Scientist: The target is the bacterial arsenate reductase ArsC: MVRPLDVLFLCNGNSARSILAEALLAELGGSDLRGFSAGAAPAGEVHPMALEVLAAEGLPVAGLRSKSWDEFAAPGAPEVDVVVTLCDQAAAETCPLWPGAPLRAHWSLPDPAKVEGDQAARRQAFRDSYETLHRLIGRLTQTARTARDRETLAAGLAAIGPEADRAGAAHGG

The starting design is a 75-residue minibinder: SAEQRIRDFLELNEQILAHHFRNLERKRAAVRADGSLSEEEKREKLREVDRNGAGNYEALMKGFAQTFAEELARQ

Computed backbone of the complex, before any changes:
């Protein structure tokens, strides 16, 4: 039996970017992929503007929570197939040994929670992150569905990222 | 003016909420139109769509209340 590909998204606080990514993978991955998220230094709650953009787009928000990546390194934790870091701090931290030796990717994204301005500007920052992650995760699901083996998956995964995707998809929006 | 900022904020919230209900109806319509589902399967999926929609509505109202309190504090 073919089992879903398990993907863990990491950022520092697990309150914005990685929350958006988890929800997007749950929506776009169907039965083929499962998404999870965690943080190196979790904020303890999900950012309200992350919940807002997800809810407005119709993605389920129940069960999303800010949590430590230690939950995925502990005995009995699900073994994940892919780990994606979304910020430089999460990529720079000494990771625990992940059970199952997952493939790794790094998609450096700006932190929308640090954008200053009025409510419209701050909300737009979360929407921009959502739209970027929607594109990247769409590419991830396509790659996972067509890969024949781990080496093909790793190669396809390496081609996905904000810089590579922006250069290749600039006209497609 | 402070009054104008409150009006703009509430109008933006209304636009976000309208988008939510349009997406919810799009999901309902997709379930109804899915020829691969039995009538019982459609009923079950519609219940799930509505449950998720209710949870999303609650999240929007909580977020609006929180951001409204922040906007009043700027006055």
């Amino acid at each position: 039996m073919v089992r879903p590909l398990d993907v863990l998204f990491l950022c520092n606080g697990n309150s914005a970017r990685s929350i958006l990514a988890e929800a997007l993978l749950a929506e776009l991955g169907g039965s083929d992929l499962r998404g999870f998220s965690a943080g190196a230094a979790p904020a303890g709650e999900v950012h309200p503007m992350a919940l807002e953009v997800l809810a407005a787009e119709g993605l389920p928000v129940a069960g999303l929570r800010s949590k430590s990546w230690d939950e995925f390194a502990a005995p009995g934790a699900p073994e994940v197939d892919v780990v994606v870091t979304l910020c430089d701090q999460a990529a720079a931290e000494t990771c625990p040994l992940w059970p199952g030796a997952p493939l790794r990717a790094h998609w450096s994204l700006p932190d929308p929670a640090k954008v200053e301005g009025d409510q419209a500007a701050r909300r737009q920052a979360f929407r921009d992150s959502y739209e970027t992650l929607h594109r990247l995760i769409g590419r991830l699901t396509q790659t996972a569905r067509t890969a024949r083996d781990r080496e093909t998956l790793a190669a396809g995964l390496a081609a996905i990222g904000p810089e590579a995707d922006r250069a290749g998809a600039a006209h497609g929006g | 003016s402070a009054e104008q900022r409150i009006r703009d904020f509430l109008e933006l919230n209304e636009q976000i909420l309208a988008h939510h209900f349009r997406n919810l109806e799009r999901k309902r319509a997709a379930v109804r139109a899915d020829g691969s589902l039995s009538e019982e399967e459609k009923r079950e999926k519609l219940r799930e769509v509505d449950r998720n929609g209710a949870g999303n509505y609650e999240a929007l109202m909580k977020g609006f209340a929180q951001t409204f309190a922040e906007e009043l504090a700027r006055q």

Where do they meet?

Colleague: Two binder helices cover the target's stretch from P48 to V61 and a neighboring patch around Q119, R122 and R123. All the structures and binding effects we discuss are computed predictions, not measurements.

Scientist: Suppose the binder has H to K at position 19. Does it become a poorer binder?

Colleague: No, it is predicted to be a far better one. On helix 1, histidine rests against target A56. Lysine keeps that contact and adds a salt bridge to target E57, which likely outweighs the like charge of target R127 nearby. The edit is carried forward.

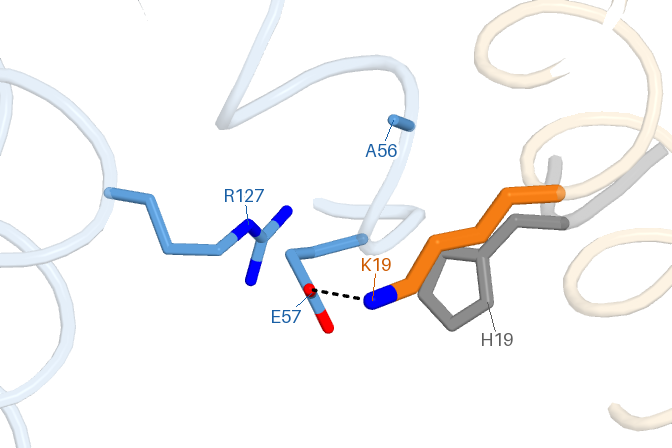
H to K at position 19, with the old side chain gray, the new one orange, and target A56, E57 and R127 blue. In every panel, a dashed line is a polar contact in that particular model; a bond that most other predictions lack is treated as absent in the text.

Scientist: Is G to R at position 63 an improvement or a regression over the best design so far?

Colleague: A large predicted regression. This helix 2 glycine only grazes target P48, while arginine lies against target E52. The charges look compatible, so the contacts don't explain the loss, though bulk may fit poorly here. Glycine stays.

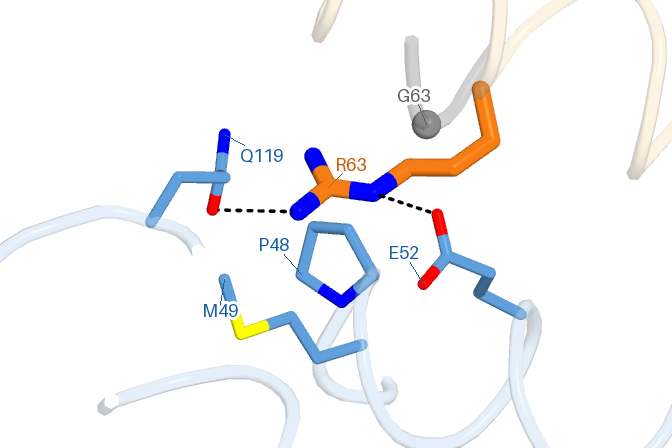
G to R at position 63, with target P48, M49, E52 and Q119.

Scientist: Tell me whether N to I at position 56 improves affinity.

Colleague: No, predicted affinity drops sharply. From helix 2, asparagine nestles against target A55 and V61 and hydrogen bonds to the backbone of target L59 and V61. Isoleucine's side chain cannot make those bonds, a plausible cause, but this candidate has no reliable modelled placement. It is dropped.

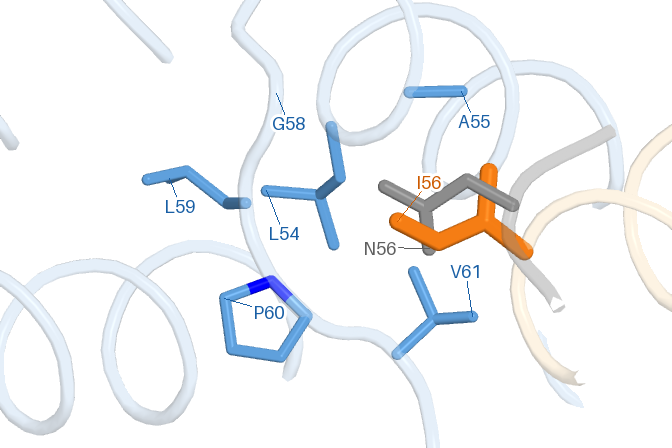
N to I at position 56, with target A55, L59, P60 and V61.

Scientist: Suppose we have N to M at position 56 instead. Is the binder poorer?

Colleague: Yes, far poorer in the prediction. Methionine touches target L54, A55 and V61 but loses the backbone hydrogen bonds. Other contacts shift too, and binder K19 loses its salt bridge. Hydrophobic contact apparently cannot replace bonding to this loop, so asparagine stays.

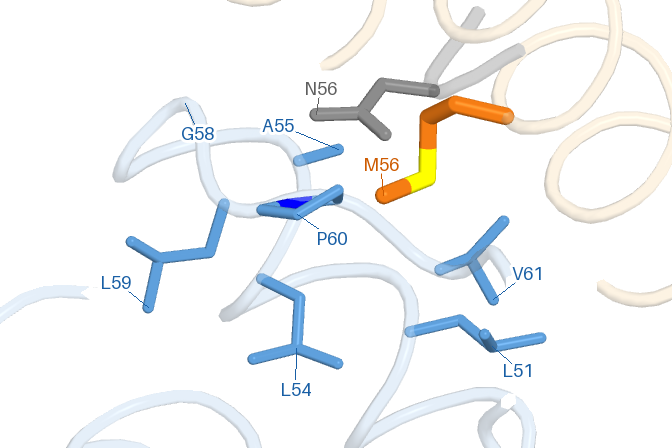
N to M at position 56, with target L54, A55, L59 and V61.

Scientist: Is F to Y at position 21 a gain or a loss for binding?

Colleague: A predicted gain. Neither ring at this helix 1 position keeps a consistent contact with the target, so the interface doesn't explain why the added hydroxyl helps. Y21 joins K19 in the best design so far.

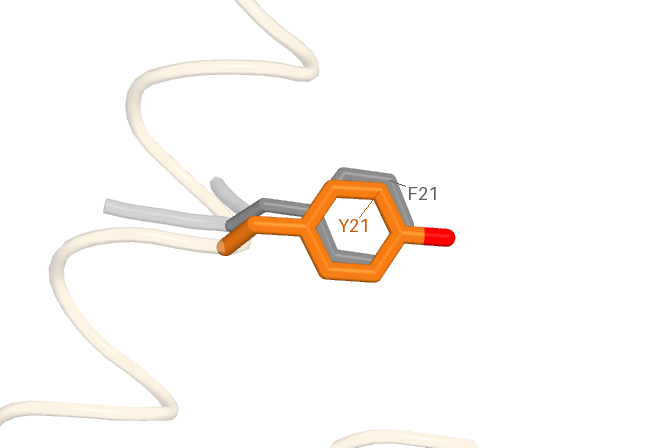
F to Y at position 21, with no target residue close enough to draw.

Scientist: On that design, does G to R at position 63 improve affinity?

Colleague: No, computed affinity drops. Where glycine just brushes target P48, arginine meets target P48, M49 and E52, forming a salt bridge with the last. Binder T67 gains contact with target Q119, but binder N56 no longer fits snugly against target V61. The bulk may unsettle the neighboring fit, and glycine stays.

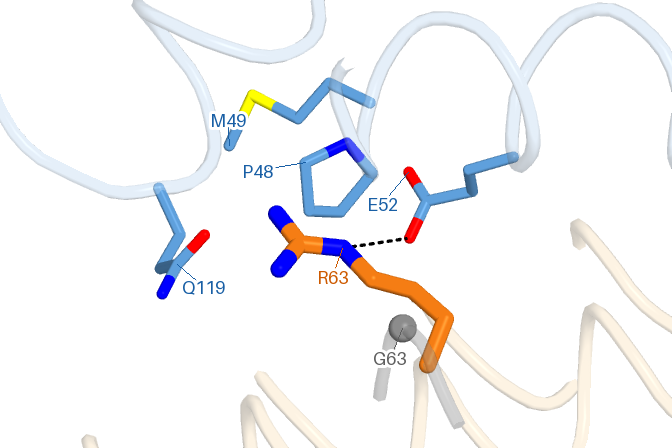
G to R at position 63, beside target P48, M49, E52 and Q119.

Scientist: Suppose F to A at position 9 is present. Does binding suffer?

Colleague: No, it is predicted to be about as good as before. The helix 1 phenylalanine leans on target Q119, while alanine hardly reaches target Q119 or R123. The ring seems to contribute little, but without a gain, F9 remains.

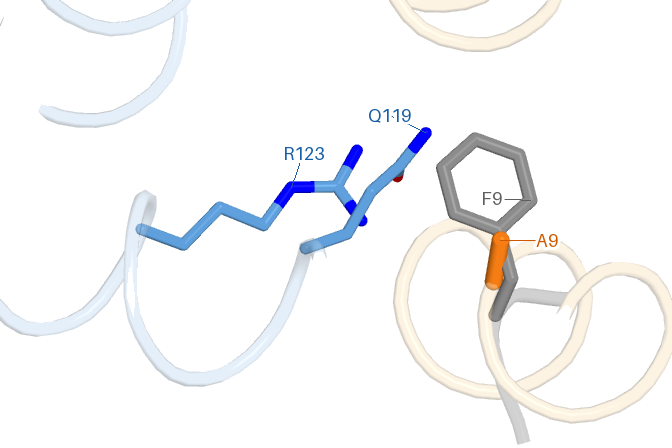
F to A at position 9, with target Q119 and R123.

Scientist: Is N to D at position 13 an improvement or a regression?

Colleague: Neither; its predicted binding is on par. This helix 1 residue trades a hydrogen bond to target R123 for a salt bridge, and binder R74 gains a hydrogen bond to the backbone of target G117. The cost of taking a charge out of water may offset the attraction. N13 is kept.

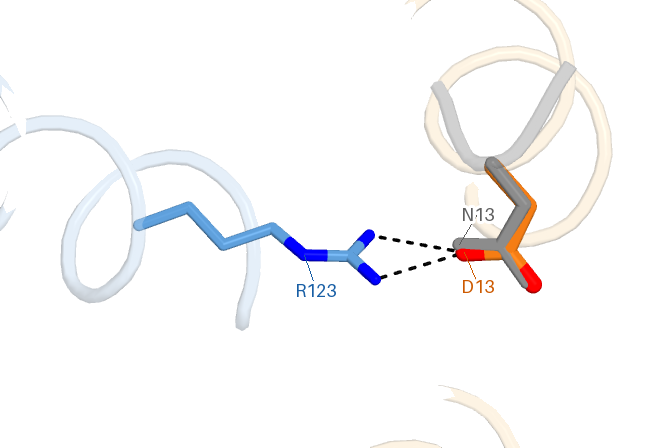
N to D at position 13, with target R123.

Scientist: Does N to I at position 56 improve affinity now that the binder carries Y21?

Colleague: No, expected affinity falls steeply. Again no trustworthy bound arrangement emerges. As with methionine, the likely problem is losing asparagine's hydrogen bonds to the backbone of target L59 and V61. N56 stays.

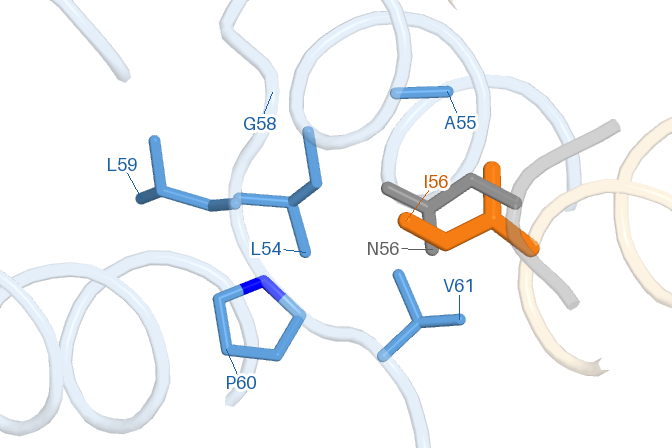
N to I at position 56, beside target A55, L59, P60 and V61.

Scientist: Suppose the edit is N to D at position 23. Is that a poorer binder?

Colleague: Yes, a much poorer one, as modelled. On helix 1, asparagine hydrogen bonds to the backbone of target A56 and lies against target E57. Aspartate only skims A56; it cannot donate that bond, and E57 probably repels it. Binder K19 picks up a bond to that backbone, but binder K27 loses its salt bridge to target E27. The edit is dropped.

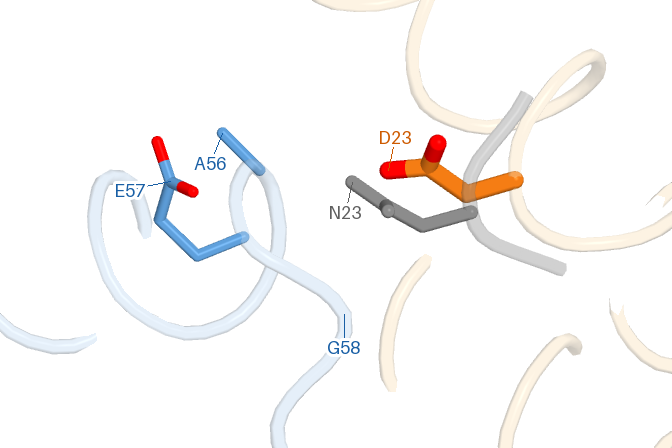
N to D at position 23, with target A56, E57 and G58.

Scientist: Is T to V at position 67 a step forward or back?

Colleague: A step forward in predicted binding. Threonine, on helix 2, makes only glancing contact with target M49, Q119 and R123. Valine swaps the hydroxyl for a methyl and settles against M49, whose nonpolar side chain presumably suits it better. V67 is carried forward.

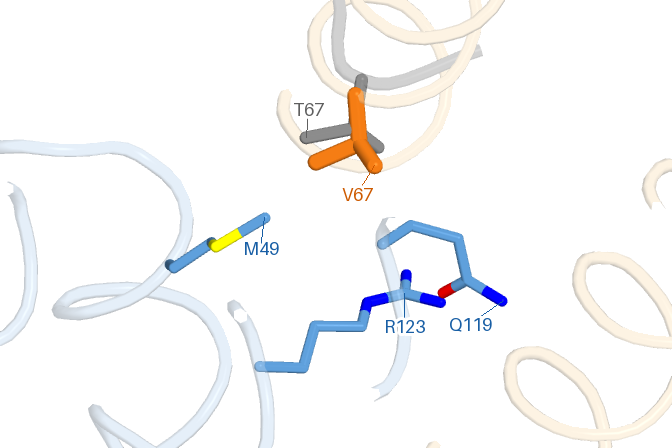
T to V at position 67, with target M49, Q119 and R123.

Scientist: Tell me whether L to F at position 12 improves affinity.

Colleague: No, predicted affinity drops a long way. This helix 1 leucine fits against target A120 and R123, and phenylalanine keeps only R123. Binder F9 loses contact with R123, though binder F64 gains one with target E52. The rigid ring may be too large for this spot, so leucine stays.

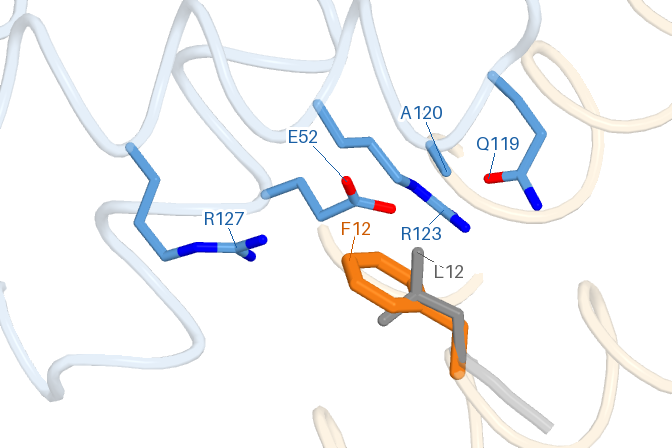
L to F at position 12, with target E52, Q119, A120 and R123.

Scientist: Suppose we have V to Y at position 67. Does binding weaken?

Colleague: No, it is computed to be about the same. Valine contacts target M49, whereas tyrosine also reaches target P48, Q119 and R123 and hydrogen bonds to the backbone of P48 and M49. However, binder F9, Q66 and E71 lose contacts with target R123, P48 and Q119, respectively. Gains and losses seem to cancel, and valine remains.

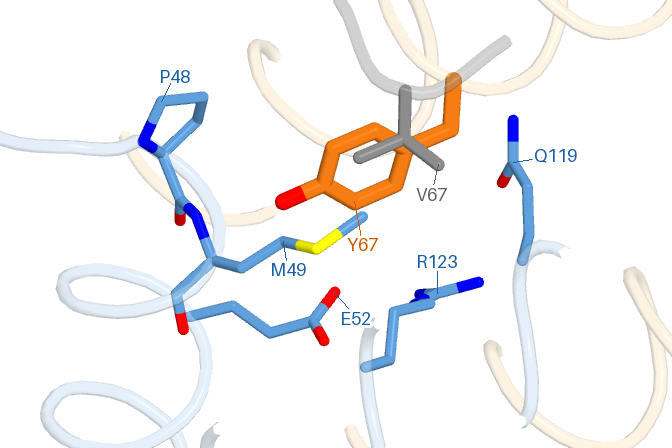
V to Y at position 67, with target P48, M49, Q119 and R123.

Scientist: Is K to F at position 19 an improvement or a regression?

Colleague: A large regression in the prediction. Phenylalanine still touches target A56 but gives up the salt bridge to target E57, probably the main cost. Binder F64 gains contact with target E52 as binder I16 loses it, and binder N56 loosens against target V61. Lysine stays.

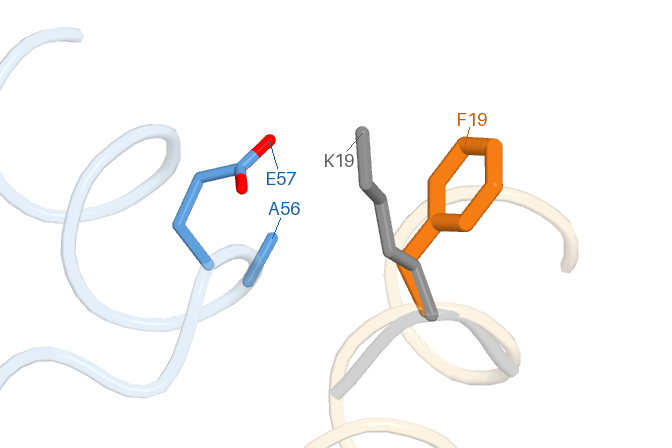
K to F at position 19, with target A56 and E57.

Scientist: Does K to Y at position 19 improve affinity?

Colleague: No, modelled affinity drops sharply. The placement is too uncertain to describe new contacts. Like phenylalanine and the original histidine, tyrosine lacks lysine's dependable positive charge for target E57, which may explain why all three trail it. K19 is kept.

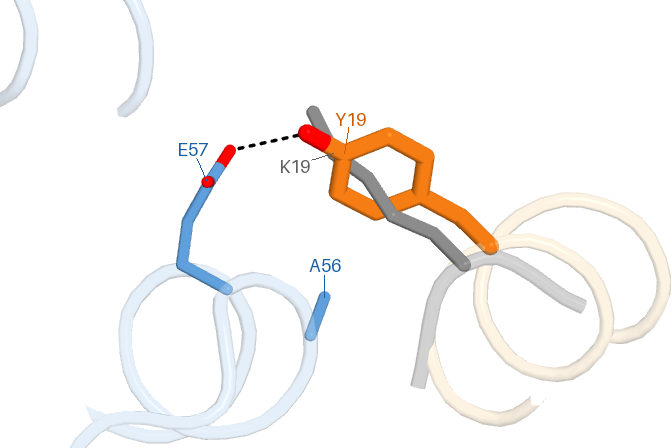
K to Y at position 19, with target A56 and E57.

Scientist: Which design is best overall?

Colleague: The one combining H to K at position 19, F to Y at position 21 and T to V at position 67. It is predicted to bind far better than the start, with a confidently modelled interface. Its sequence is: SAEQRIRDFLELNEQILAKHYRNLERKRAAVRADGSLSEEEKREKLREVDRNGAGNYEALMKGFAQVFAEELARQ

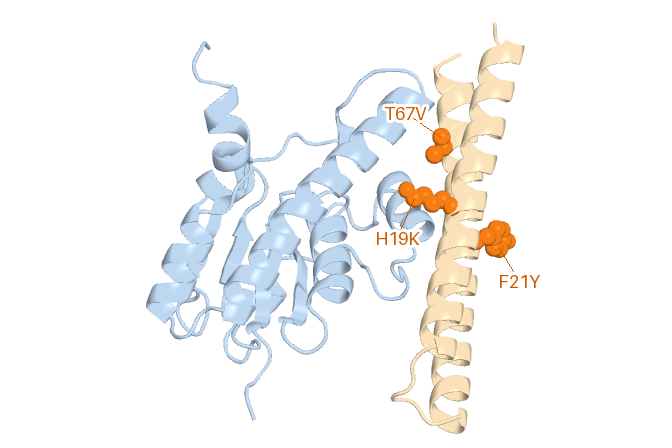
The final complex, with the target pale blue, the binder pale orange, and side chains that differ from the start as orange spheres.

Scientist: What does this target want from a binder?

Colleague: The predictions favor a positive lysine at binder position 19, facing target E57, and asparagines at 23 and 56, whose amides bond to the target backbone at A56, L59 and V61. They also favor moderately sized nonpolar side chains: leucine at 12 against target A120 and R123, and valine at 67 against target M49, where tyrosine does about as well. Tyrosine at 21 helps for reasons the contacts don't reveal, while position 9 tolerates alanine and 13 tolerates aspartate.

They argue against aromatic rings at 12 or 19, aspartate at 23, hydrophobic replacements at 56, and arginine in place of glycine at 63. Extra contacts appear to be worth little here when they displace existing ones.